Side-chain changes at the interface of a nanobody with a YraN family protein

The nanobody covered a surface of the Porphyromonas YraN family protein made up of a strand near the C-terminus, the loop following it and a neighbouring helical patch. All structures and effects on binding described here were computed, and none was measured.

Target sequence: MARHNQYGSIGEKYAIDTLTDIGFNILDTNVKIGRYEIDIIAMEGDVLVFIEVKSRNSLPSALGIEEIIPPGKQRHILSAVDLYLHSSTIEYRDVRIDYFFVCDNDIKALEYLHVRNALMPFV

Starting nanobody: QVQLVETGGGLVQAGGSLRLSCAASGNQQTIYFMGWFRQAPGKQRELVAAIMNPQQSQYADSVKGRFTISRDNTKGSVYLQMNSLKPEDTAVYYCAAIVSSGYMHHFMYWGRGTQVTVSS

Predicted complex (target, then binder):
Amino acid sequence: MARHNQYGSIGEKYAIDTLTDIGFNILDTNVKIGRYEIDIIAMEGDVLVFIEVKSRNSLPSALGIEEIIPPGKQRHILSAVDLYLHSSTIEYRDVRIDYFFVCDNDIKALEYLHVRNALMPFV
Amino acid sequence: QVQLVETGGGLVQAGGSLRLSCAASGNQQTIYFMGWFRQAPGKQRELVAAIMNPQQSQYADSVKGRFTISRDNTKGSVYLQMNSLKPEDTAVYYCAAIVSSGYMHHFMYWGRGTQVTVSS
């Protein structure tokens, strides 16, 4: 079994560490709900945040609007969030869905772009 | 903190035109891009048009040649001129802005939406 599969992706661990360092409280990771999976569930203050980690060969560019908000790929996370909230008792002021893009560069450093509020839940 | 307010939606007959406006207000940030998304009943939200700085614009294939996005830097507003409207353009249209909040951090802001209904 590849190391990546056994402990989750290197990108997901990097996202967890980065988010923790900037003050997110990680509640859970790789959450299976129904047929869906949520990569990271966290609190930023009193906002409940669902984070989708996206591994890429390069970070979204200024010309890549659809790379930041890909067409036709939204239903999975929206459905997962809806199901999670239906069964959860977590108290929060608001709900947010973030994208966390991770790119491995050629110097063995991971680069990232964190897009807060990438999708609006419940629409 | 950015707040986006859309205006200009309404009911129009097929072949007609509408112009949507979106005004950004709030404390000053670097707005990376502004644009329009739409969501029809039962469908996912999709990009309609966006304008980046500098003067780069992007359109969904379904609206190319019919819609034009523009930005008024003096007012901090973005506009969507919609011509040759079709019933399939019926949707709620949402204004969006990406604000850079640090080197590796963006924040998306969304308006509440404005209804566009195109009758056949």

Residues are numbered sequentially along each chain, without an antibody scheme. The binder's CDR3 paired backbone to backbone with target His114 and Arg116, while its framework and CDR2 lay against target Ile65, Glu66, Ile69 and Gln74. Each step altered the template, meaning the best design so far, and was compared with it.

The first step changed binder Met104 to Ser and Met108 to Glu. Met104 had rested on target Tyr112, and Met108 on target Ile69, Asn117 and Ala118. Predicted affinity fell far below the template's. No reliable pose emerged, though shortening one nonpolar side chain and charging another plausibly weakened the packing.

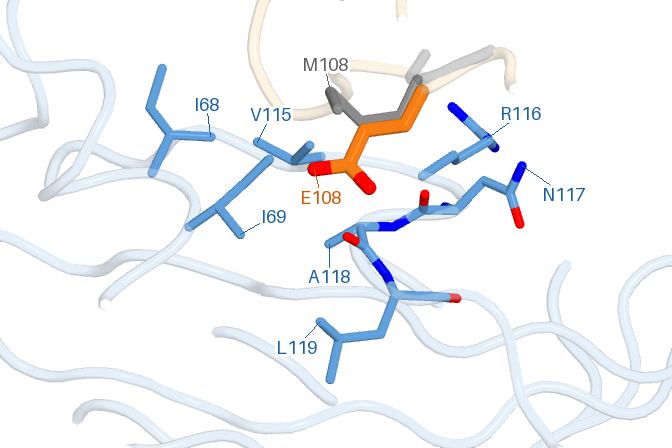
Met108 to Glu, overlaid on the earlier pose near target Ile69 and Asn117, with the old side chain gray, the new one orange and target residues blue. Dashes in these pictures mark polar contacts in a single prediction; some don't hold up in repeat predictions, and the text doesn't count them.

Next, binder Gln58, which lay on target Ile65, became Leu, and His105, which packed and hydrogen-bonded with target Tyr112 and His114, became Gln. The pair seemed to hurt modelled binding. The pose shifted, Leu58 only grazed Ile65, and Gln105 kept just the packing on Tyr112. Framework packing on target Gln74 and Arg75 was also lost, so the cost may have been spread across the interface.

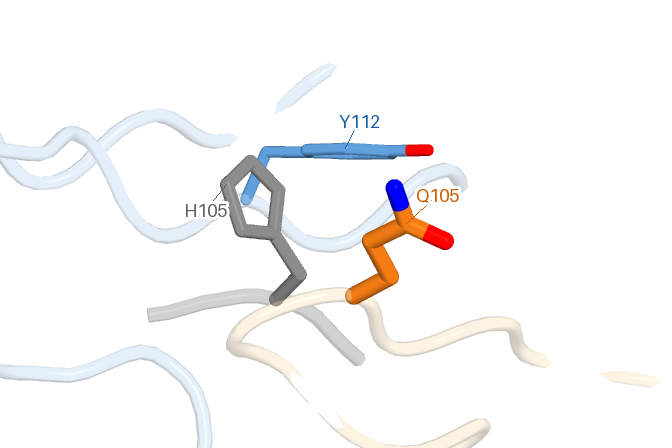
His105 to Gln beside target Tyr112, with the old binder laid onto the new pose.

The third step took binder Tyr32, which grazed target Ser61, to Phe, and Met104, on target Tyr112, to Ile. This binder was predicted to underperform the template. Phe32 found no lasting contact. Ile104 kept methionine's contacts, but binder His105 lost hold of target His114, perhaps disturbed by its branched neighbour.

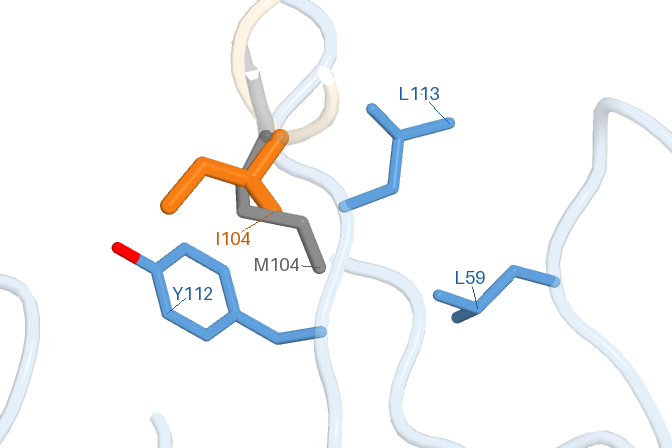
Met104 to Ile near target Leu59, Tyr112 and Leu113.

Binder Gln58, against target Ile65, was then changed to Asp, and Met104, against target Tyr112, to Pro. The changes appeared to compromise computed binding. Pro104 kept the backbone bond to target His114 and added packing on Leu113. Asp58, however, sat near target Glu66, making repulsion between the acids a likely contributor.

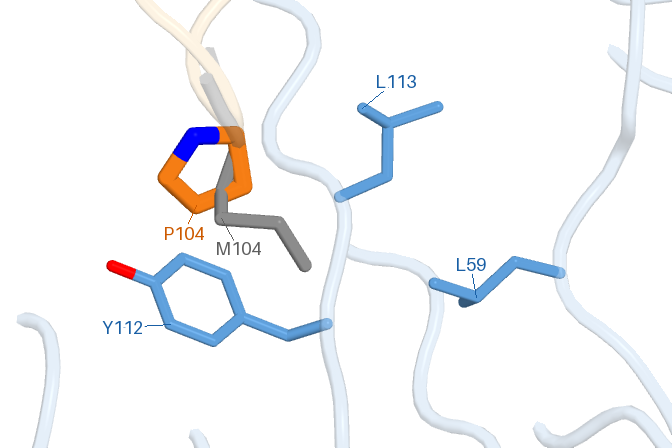
Met104 to Pro near target Tyr112 and Leu113.

The fifth step changed binder Met104 to Tyr and His105 to Glu. Both had touched target Tyr112 and His114. Predicted affinity stayed about level, and the template was retained. Tyr104 preserved methionine's contacts. Glu105 gave up Tyr112 but held His114 and formed a salt bridge with target Arg116, possibly an even exchange.

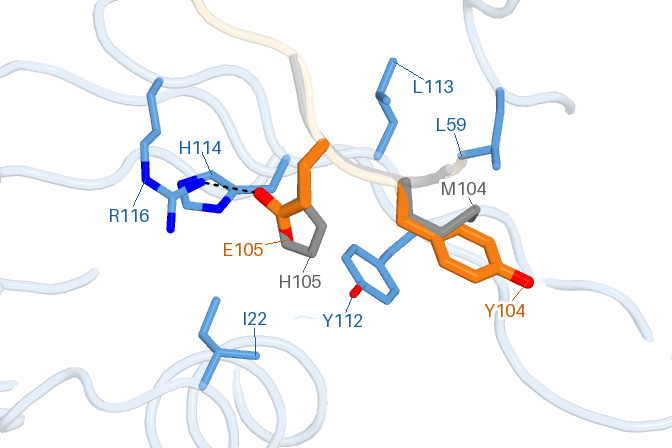
His105 to Glu and Met104 to Tyr beside target Tyr112, His114 and Arg116.

Binder Ile98, lightly touching target Ile68, next became Val, and His106, packed on target Leu113 and Val115, became Lys. Together they seemed to hurt modelled binding badly. No dependable pose was obtained, but a charge against those hydrocarbon side chains would probably be costly.

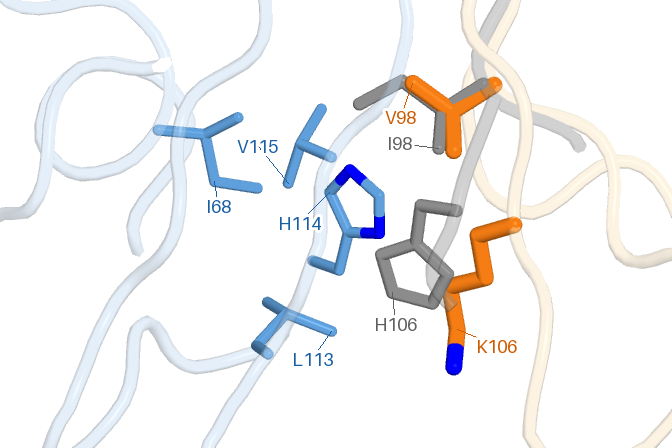
His106 to Lys and Ile98 to Val, overlaid on the earlier pose near target Ile68, Leu113 and Val115.

The seventh step changed binder His105, on target Tyr112 and His114, to Gln, and Phe107, on target Arg116 and Asn117, to Tyr. This binder was predicted to outbind the template and replaced it. Gln105 hydrogen-bonded to His114 and Arg116, Tyr107 also reached target Arg96, and binder Met104 gained packing on target Leu113. The polar groups probably suited this arginine-rich surface, although Gln105 had also featured in the weaker second step, so its value may depend on the accompanying change.

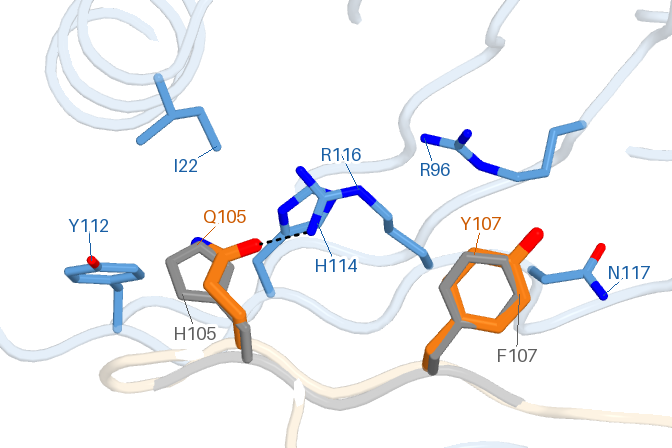
His105 to Gln and Phe107 to Tyr among target Arg96, His114, Arg116 and Asn117.

With Gln105 and Tyr107 in place, binder Ser57, which brushed target Leu63, became Thr, and His106, on target Leu113 and Val115, became Leu. The pair appeared to boost computed binding, and both were carried into the template. Thr57 made no steady contact, while Leu106 kept histidine's partners and backbone bonds. A fully nonpolar side chain probably fitted this hydrophobic site better, though it was never tested alone.

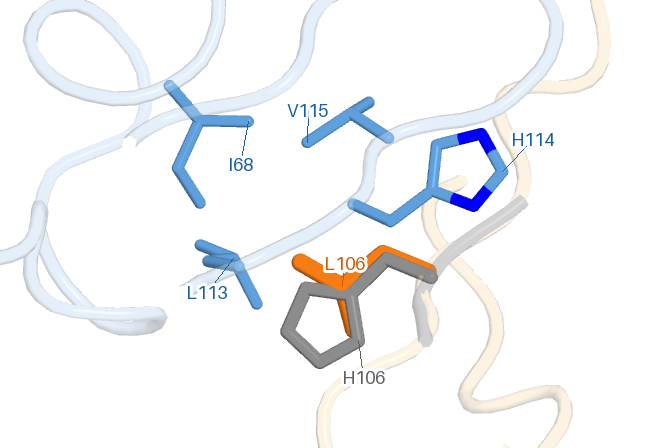
His106 to Leu beside target Leu113 and Val115.

The ninth step changed binder Gln56, at the fringe of target Leu63, to Trp, and Tyr107, which in this template lay on target Arg116 and Asn117, to Gln. Predicted affinity sank below the template's. Trp56 found no stable partner, Gln107 packed only on Arg116, and binder Met104 left target Leu113. Glutamine may have offered too little nonpolar surface to replace the ring.

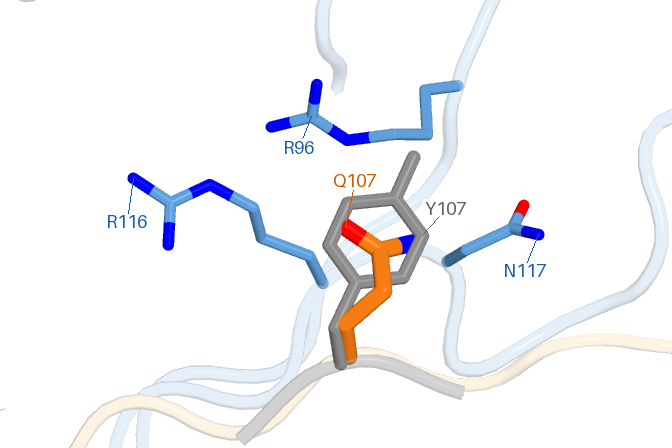
Tyr107 to Gln near target Arg96, Arg116 and Asn117.

Binder Leu106, on target Leu113 and Val115, then became Asp, and Met108, on target Ile69 and Asn117, became Ser. These changes seemed very harmful to modelled binding. The complex could not be placed with confidence, presumably because short polar groups had replaced nonpolar packing at both sites.

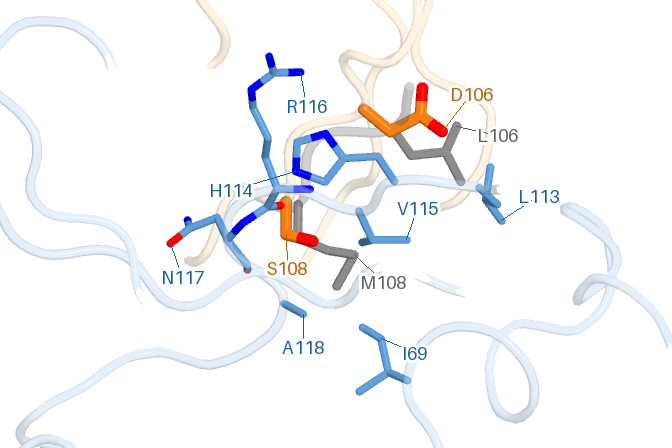
Leu106 to Asp and Met108 to Ser, overlaid on the earlier pose near target Ile69, Leu113 and Val115.

The eleventh step took binder Ser101, just touching target Arg116, to Asp, and Leu106, on target Leu113 and Val115, to Gly. This binder was predicted to fall far short of the template. Asp101 formed a salt bridge with Arg116 and Gly106 kept the backbone bonds, but leucine's packing vanished and binder Met104 and Met108 each lost some of theirs. Strand pairing and an added ion pair apparently could not make up for the empty site.

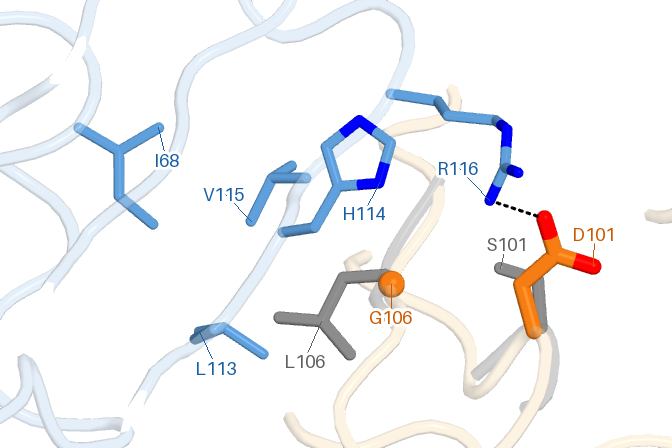
Leu106 to Gly and Ser101 to Asp near target Leu113, Val115 and Arg116.

Next, binder Ala50, against target Ile65, became Gln, and Met108, against target Ile69 and Asn117, became Asn. Computed binding appeared severely compromised. No trustworthy pose resulted. Each change put an amide where a nonpolar group had met an isoleucine, and the longer Gln50 may also have crowded the interface.

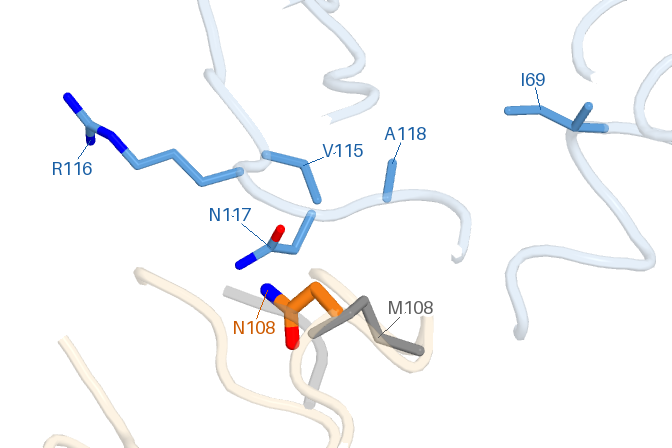
Met108 to Asn near target Ile69 and Asn117.

The thirteenth step changed binder Met104, on target Tyr112 and Leu113, to Asp, and Gln105, hydrogen-bonded to target His114 and Arg116, to Met. Predicted affinity dropped far below the template's. Asp104 lost Leu113, and Met105 merely skimmed the strand without glutamine's hydrogen bonds. Neighbouring side chains on a strand point opposite ways, and each probably now had the opposite polarity to the one its site favoured.

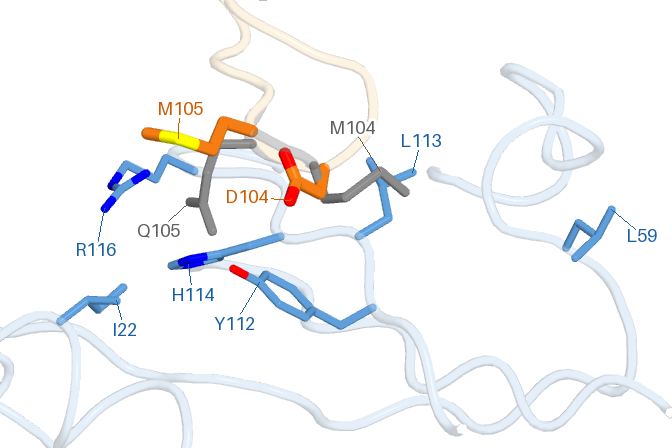
Met104 to Asp and Gln105 to Met along target Tyr112, Leu113, His114 and Arg116.

Binder Phe33, packed on target Leu63, was then changed to Asn, and Tyr107, on target Arg116 and Asn117, to Leu. The pair seemed to matter little for modelled binding and was not adopted. Asn33 made only glancing contacts, Leu107 packed on Arg116 alone, and binder Met104 left target Leu113. These contacts do not explain why Leu107 was tolerated when the similarly placed Gln107 variant fared worse, though leucine's greater hydrophobicity may have helped.

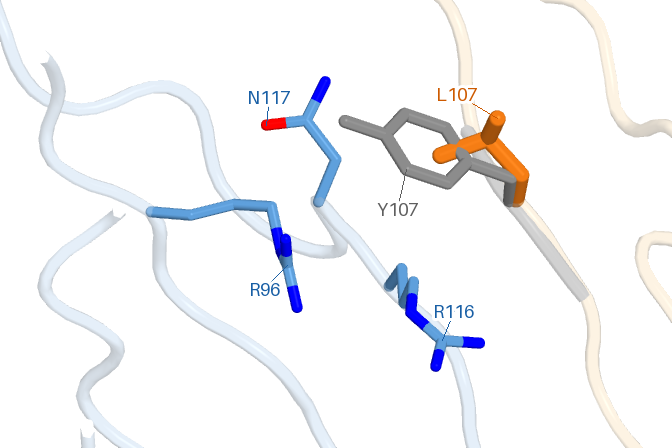
Tyr107 to Leu near target Arg96, Arg116 and Asn117.

The fifteenth step changed binder Gln58, hydrogen-bonded to the backbone of target Ile65, to Tyr, and Met108, on target Ile69 and Asn117, to Ser. This binder was predicted to underperform the template by a wide margin. Tyr58 packed and hydrogen-bonded with target Glu66, and binder Trp110 met Ile69. Ser108 kept its backbone bonds but none of methionine's packing, a loss that these gains probably could not offset.

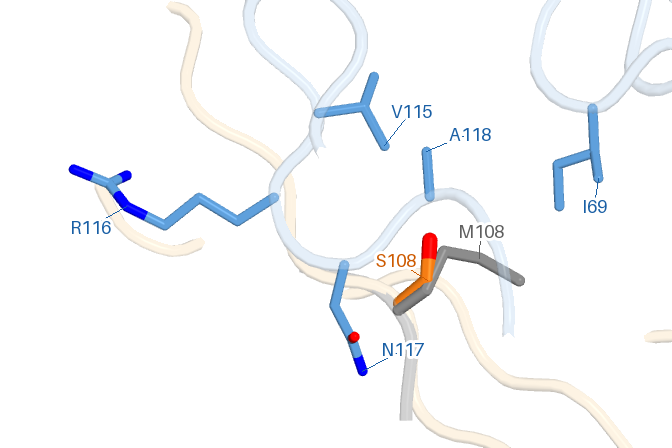
Met108 to Ser near target Ile69, Arg116 and Asn117.

The best design overall was the template from the eighth step, carrying Ser57 to Thr, His105 to Gln, His106 to Leu and Phe107 to Tyr. It had a confidently modelled interface and was predicted to bind better than the starting nanobody.

Final nanobody: QVQLVETGGGLVQAGGSLRLSCAASGNQQTIYFMGWFRQAPGKQRELVAAIMNPQQTQYADSVKGRFTISRDNTKGSVYLQMNSLKPEDTAVYYCAAIVSSGYMQLYMYWGRGTQVTVSS

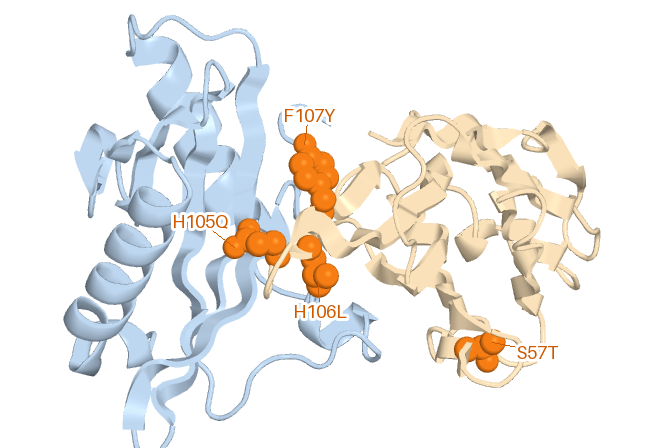
The final complex, with the target pale blue, the binder pale orange and the side chains that differ from the start as orange spheres.

Because changes came in pairs, preferences at single positions remain inferences. The predictions favoured a CDR3 paired with the target strand and anchored by nonpolar side chains: Leu106 on target Leu113 and Val115, Met108 on target Ile69, and Met or Tyr at binder position 104 on target Tyr112. On the strand's other face, they favoured a hydrogen-bonding Gln, or possibly Glu, at binder position 105 for target His114 and Arg116, and Tyr, or possibly Leu, at 107 along Arg116. Around target Ile65, no tested replacement of binder Ala50 or Gln58 was part of an improvement. The predictions argued against charged or small polar residues at binder positions 104, 106 and 108, glycine at 106, and an acid next to target Glu66.